# Interface mutations in a minibinder against an Oceanospirillales phosphatase domain protein

The binder covered a largely helical surface near the C-terminus of its target, a phosphotyrosine protein phosphatase I domain-containing protein from Oceanospirillales. This surface mixed hydrophobic and charged side chains and extended onto neighbouring strands and loops. All structures and outcomes were computed, and none was tested experimentally.

Target sequence: MTYEEMTMTDPQPLKLLFICRHNAVRSQVAEVLANNISHGKVRAYSAGADVQPVPDYIQQWAAQFDTQNEPLSSTPMQQFENEQFNMVITLCDKSHQALPEISSDHDHIRWDFHHPDDAESLKHLEIELAERLRLMFLAKGIIR

Starting minibinder sequence: PSDLERLIEAAKEVAKYMERHDESYLSLLYEVLLEMYGLPPNERNRRIFIREMKKFERELERERAQQ

Predicted complex (target, then binder):
Amino acid sequence: MTYEEMTMTDPQPLKLLFICRHNAVRSQVAEVLANNISHGKVRAYSAGADVQPVPDYIQQWAAQFDTQNEPLSSTPMQQFENEQFNMVITLCDKSHQALPEISSDHDHIRWDFHHPDDAESLKHLEIELAERLRLMFLAKGIIR
Amino acid sequence: PSDLERLIEAAKEVAKYMERHDESYLSLLYEVLLEMYGLPPNERNRRIFIREMKKFERELERERAQQ
């Protein structure tokens, strides 16, 4: 049995892409939460239109989750131009920017989340993102 | 079936696994489903959705109490 044959017979996770402006905070949090909540049924990635480094406080926040000992890094959207996703979700402010063309099975979804300025607003972001992700995954039958 | 009826039917499947059933959580479910289905928000329909979901959950509790 070849590697390709084994891969084709295994369940394929739902492939998600989260985009925010810098890929430093909001989309990183969304990616970590989506991978954590889905227990392997979703494979989430994140990218930014104008990348900035992931701050230390986000790296420290992520340590409470299983990130497989890989530090978070920001990724320009251009790296995903040749990939197909099942869903693409933008986390921009209400002044949303035009999105580049990223291939998706589903229309792009817009979730307005404000950039957190402190630990309290980061906790609010975490809770609100987790609630939306959980409801979406329940509605798609991905989790129970 | 109307778009609202379709959302309510989809929401009934989700309700089986939801941990919270308060009005704010049901309102969030409505928003998530609208976004997934590409439908515009409608405040009248949001209130109808919440009402129907609360009615459905009361019916489920009644059925469980009879077992």

The 67-residue binder met the target through its first two helices and their connecting loop. Each candidate was made from, and compared with, the running best, initially the starting design.

## 1. Y25M

Binder Tyr25, in the second helix, lay against target Glu131 and Leu135. Once Y25M was made, the predicted interaction was strengthened, and the mutation was carried forward. Methionine touched the same residues, so the contacts did not explain the gain, although a flexible chain may have fitted better than a ring.

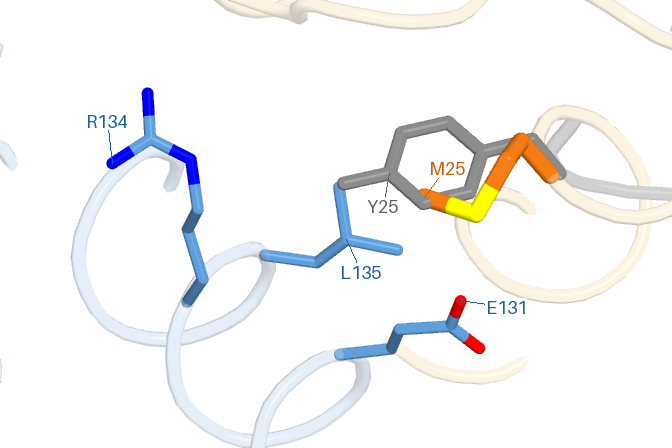
Y25M beside target Glu131, Arg134 and Leu135, with the old side chain gray, the new one orange and target residues blue. Here and below, any dashes link polar atoms that lie close in one sampled model; only those that persist from model to model count as bonds in the text.

## 2. E31D

Binder Glu31, in the second helix, formed a salt bridge with target Arg132. The computed verdict on E31D was greatly reduced binding, and it was rejected. The binder could not be placed reliably. The shorter aspartate may have fallen short of the arginine, a loss apparently costly in this sequence background.

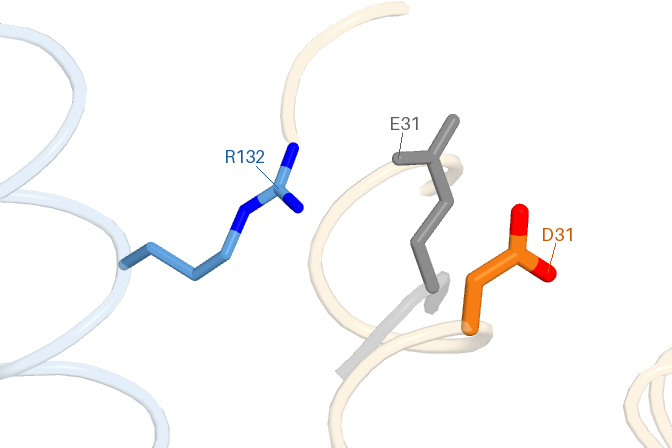
E31D beside target Arg132.

## 3. Y17M/V32S

Binder Tyr17, in the first helix, contacted target Leu138 and Arg144, while Val32, in the second, met target Leu135 and Met136. The Y17M/V32S variant was predicted to bind far less strongly and was dropped. No dependable binding mode emerged. Losing the ring or placing a hydroxyl against hydrophobic residues could each have been responsible.

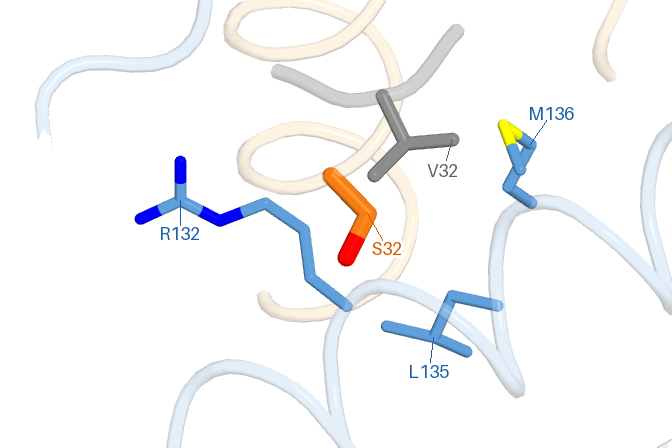
V32S beside target Arg132, Leu135 and Met136.

## 4. V32L

Binder Val32, resting on target Leu135 and Met136, was next mutated alone. Once V32L was made, the modelled interaction was severely undermined, and valine was retained. Leucine additionally reached target Trp111 and Arg132, but binder Leu28 lost contact with target Glu131, and binder Glu31 and Glu35 lost their salt bridges to Arg132. The extra bulk probably displaced the helix.

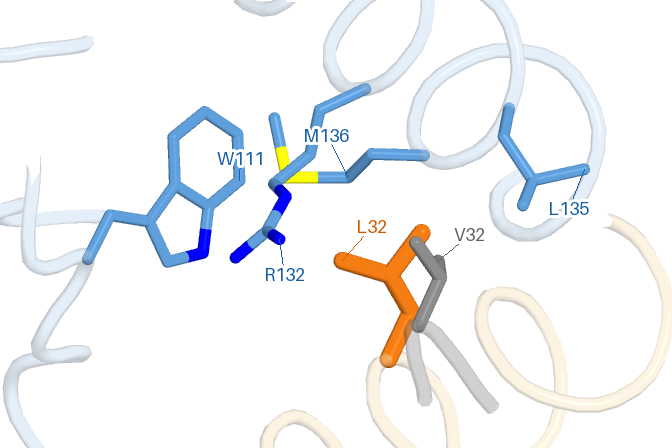
V32L among target Trp111, Arg132, Leu135 and Met136.

## 5. E35W

Binder Glu35, in the second helix, touched target Ile109, hydrogen-bonded to Trp111 and paired with Arg132. The predicted verdict on E35W was sharply reduced binding, so the running best stood. Tryptophan lay against target Met87, Ile109 and Met136 without either polar interaction, and binder Glu31 also lost its salt bridge. Hydrophobic contact apparently could not replace this polar network.

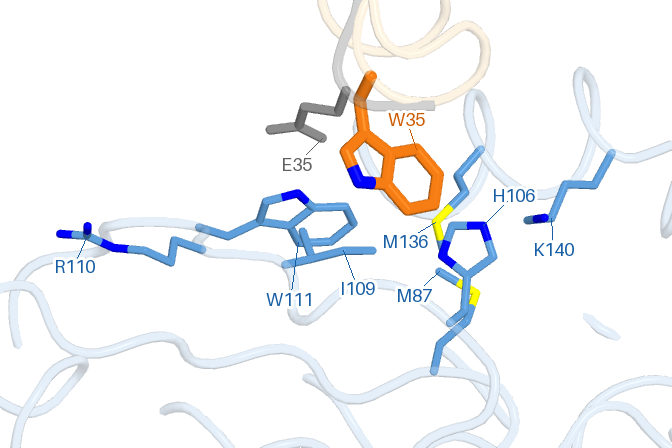
E35W with target residues including Met87, Ile109, Trp111 and Met136.

## 6. Y17F/E35F

Phenylalanine replaced both binder Tyr17, which adjoined target Leu138 and Arg144, and Glu35, which engaged target Ile109, Trp111 and Arg132. The variant was expected to bind much less strongly and was discarded. Its placement was uncertain. Removing the carboxylate was a plausible cause, but the missing tyrosine hydroxyl may also have mattered.

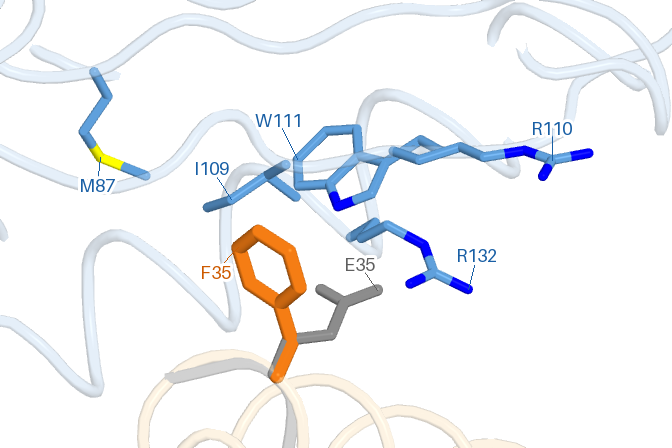
E35F laid onto the earlier design's pose, near target Ile109, Trp111 and Arg132.

## 7. Y17K/E19Y

Binder Tyr17 leaned on target Leu138 and Arg144, whereas Glu19, in the binder's loop, only grazed target Arg134. With Y17K/E19Y in place, the predicted interaction was greatly weakened, and neither mutation was kept. No well-defined complex resulted. Lysine might have been repelled by Arg144, although its effect was not isolated.

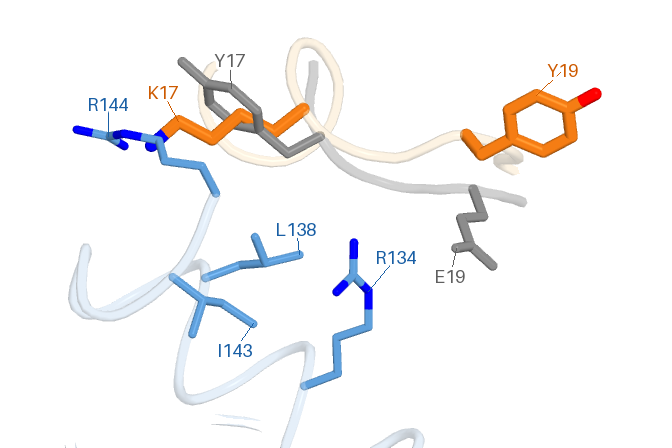
Y17K/E19Y laid onto the earlier design's pose, near target Arg134, Leu138 and Arg144.

## 8. E35M

This candidate removed the charge of binder Glu35, the partner of target Ile109, Trp111 and Arg132. The modelled verdict on E35M was much reduced binding, and glutamate stayed. Methionine touched Ile109 and Trp111 but made neither the hydrogen bond nor the salt bridge. Since it resembles glutamate in length, lost polarity was a likelier cause than bulk.

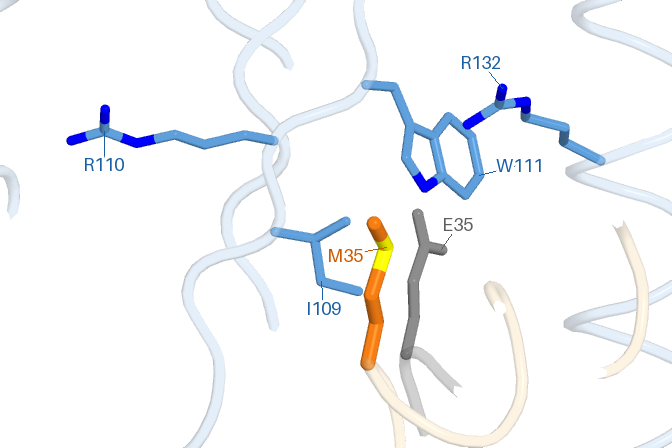
E35M beside target Ile109, Trp111 and Arg132.

## 9. Y17E/L28H

Binder Tyr17 bordered target Leu138 and Arg144, and Leu28, in the second helix, lay across target Glu131, Arg132 and Leu135. The Y17E/L28H variant was computed to bind far less strongly and was set aside. Its orientation remained unresolved. Both mutations put more polar groups beside target leucines, and either could have disrupted packing.

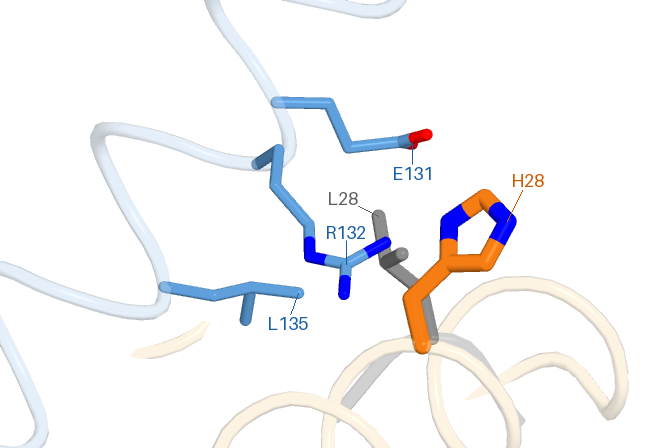
L28H beside target Glu131, Arg132 and Leu135.

## 10. V14L/M25Q

Binder Val14, in the first helix, sat against target Leu138 and Ala139, and binder Met25 against target Glu131 and Leu135. Once V14L/M25Q was introduced, the predicted interaction was badly undermined, leaving the running best unchanged. No trustworthy contacts could be assigned. Crowding by leucine and the polarity of glutamine were both possible causes.

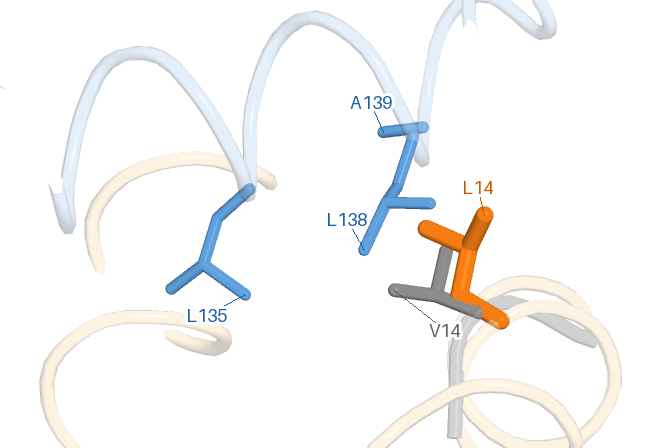
V14L laid onto the earlier design's pose, near target Leu135, Leu138 and Ala139.

## 11. S24R/E35D

Binder Ser24, in the second helix, had no persistent target contact, while Glu35 engaged target Ile109, Trp111 and Arg132. The computed verdict on S24R/E35D was improved binding, and both mutations were carried forward. Arg24 formed a salt bridge with target Glu131. Asp35 kept the Ile109 contact and the Trp111 hydrogen bond but gave up the bridge to Arg132. This suggested that the hydrogen bond mattered more at position 35, though neither mutation could be credited alone.

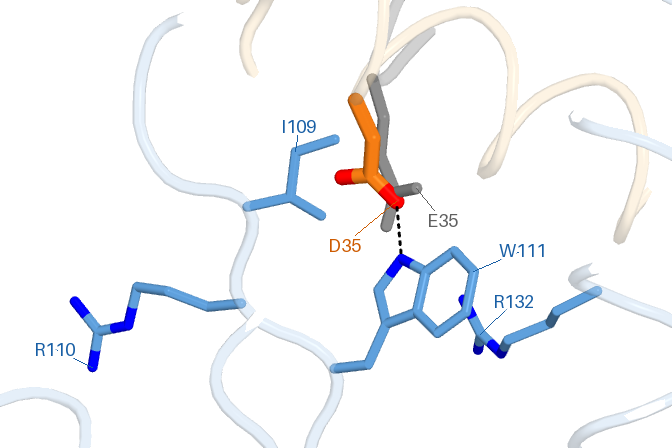
E35D beside target Ile109, Trp111 and Arg132.

## 12. V32L

In the new running best, binder Val32 touched target Arg132, Leu135 and Met136. The V32L variant was again predicted to bind far less strongly and was rejected. Leucine kept Leu135 and Met136, but binder Leu28, Glu31 and Asp35 lost their respective links to target Glu131, Arg132 and Trp111. The repeated disruption suggested a tight size limit.

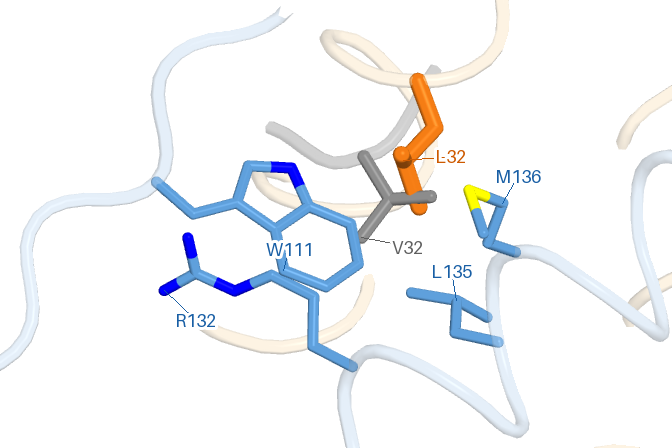
V32L with target Trp111, Arg132, Leu135 and Met136.

## 13. M25Q/V32M

Binder Met25 contacted target Glu131 and Leu135, and binder Val32 nestled among target Arg132, Leu135 and Met136. Once M25Q/V32M was made, the modelled interaction was greatly weakened, and the pair was dropped. The binder found no reliable position. Methionine may have overfilled the valine site, but glutamine could also have contributed.

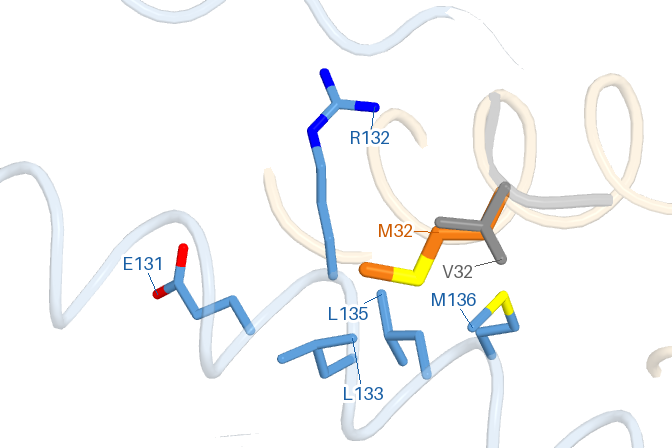
V32M laid onto the earlier design's pose, near target Arg132, Leu135 and Met136.

## 14. M36L/E57V

Binder Met36, in the second helix, touched target Met136, Ala139 and Lys140 and made a backbone hydrogen bond with His106. Binder Glu57, in the third helix, had no lasting target contact. The predicted verdict on M36L/E57V was improved binding, and both were carried forward. Leu36 kept all but the Ala139 contact, and Val57 gained none. The contacts did not explain the improvement, which could have come from either mutation.

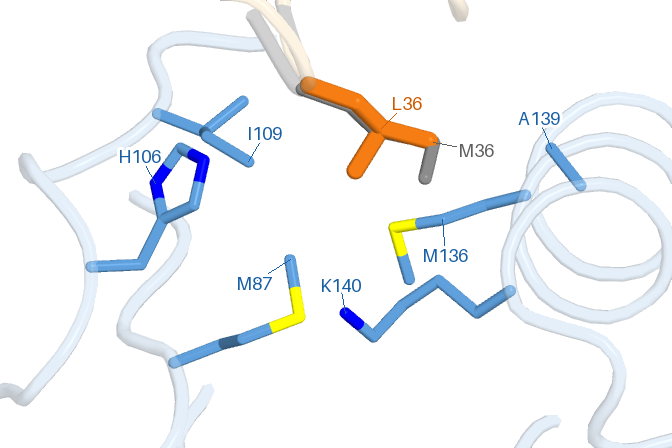
M36L with target residues including His106, Met136, Ala139 and Lys140.

## 15. P1M/E31D

Pro1, at the binder's N-terminus, did not consistently touch the target, whereas binder Glu31 paired with target Arg132. The P1M/E31D variant was expected to bind about as strongly, and the running best stood. Neither new residue held a target contact. Unlike in candidate 2, aspartate was tolerated, perhaps because the intervening mutations had made the salt bridge dispensable.

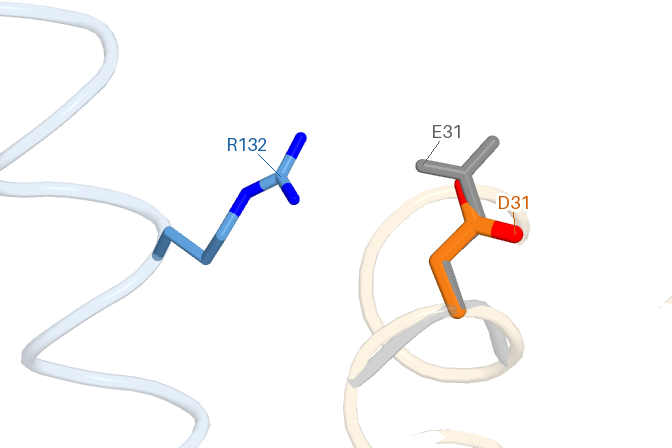
E31D near target Arg132.

## 16. R24Y

Binder Arg24 formed a salt bridge with target Glu131. Once R24Y was made, the predicted interaction was roughly preserved, and arginine was retained. Tyrosine hydrogen-bonded to the same glutamate, suggesting that a positive charge was not required here.

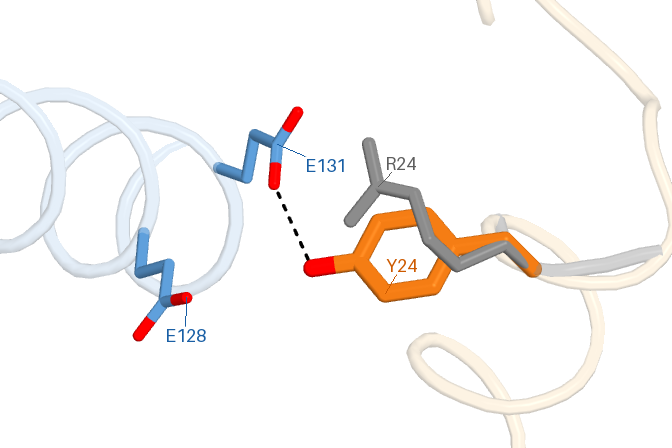
R24Y beside target Glu128 and Glu131.

## 17. L7A/E31D

Binder Leu7, in the first helix, had no regular target partner, and binder Glu31 bridged to target Arg132. The computed verdict on L7A/E31D was essentially unchanged binding, and neither mutation was adopted. Neither Ala7 nor Asp31 steadily engaged the target, supporting the inference that this background could spare the bridge.

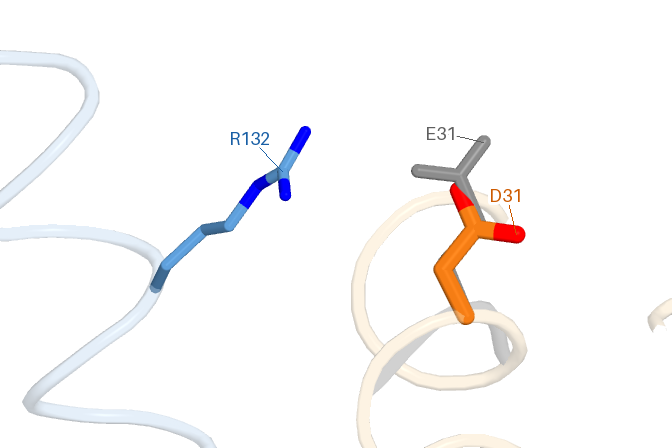
E31D with target Arg132.

## 18. E31L/D35L

Binder Glu31 paired with target Arg132, while binder Asp35 touched target Ile109 and hydrogen-bonded to Trp111. The E31L/D35L variant was predicted to bind far less strongly and was rejected. No credible arrangement was obtained. Earlier candidates pointed to the lost carboxylate at position 35, although removing both acids near Arg132 may have compounded the effect.

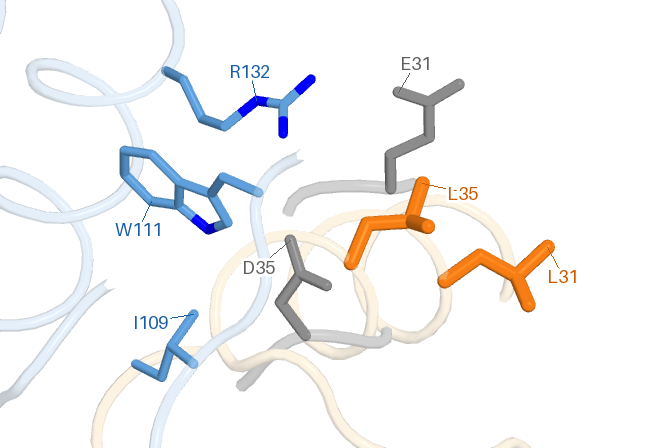
E31L/D35L beside target Ile109, Trp111 and Arg132.

## Final design and target preferences

The best design overall was candidate 14, which carried S24R/Y25M/E35D/M36L/E57V and was predicted to bind far better than the starting design.

Final sequence: PSDLERLIEAAKEVAKYMERHDERMLSLLYEVLLDLYGLPPNERNRRIFIREMKKFVRELERERAQQ

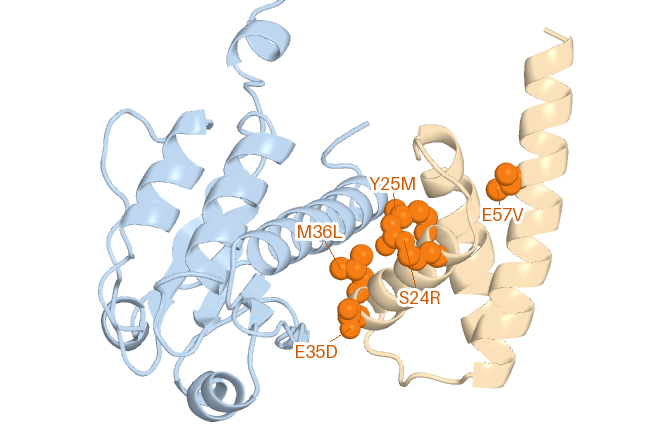
The final complex, with the target pale blue, the binder pale orange and side chains differing from the start as orange spheres.

The predictions favored a hydrophobic binder face, formed by Val14, Tyr17, Met18, Met25, Leu28, Leu29, Val32 and Leu36, over target Leu135, Met136, Leu138 and Ala139. Methionine was preferred to tyrosine at position 25, and compact valine to leucine at position 32. Binder Val14, Tyr17 and Leu28 were mutated only alongside other positions, so their individual importance remained uncertain.

Around this face, the predictions favored an acid at binder position 35 that hydrogen-bonded to target Trp111. Target Glu131 paired with binder Arg20 and accepted either arginine or tyrosine at position 24. Glutamate was the safer choice at binder position 31, opposite target Arg132, since tolerance of aspartate depended on the background. The clearest changes to avoid were added bulk at position 32 and a hydrophobic side chain at position 35.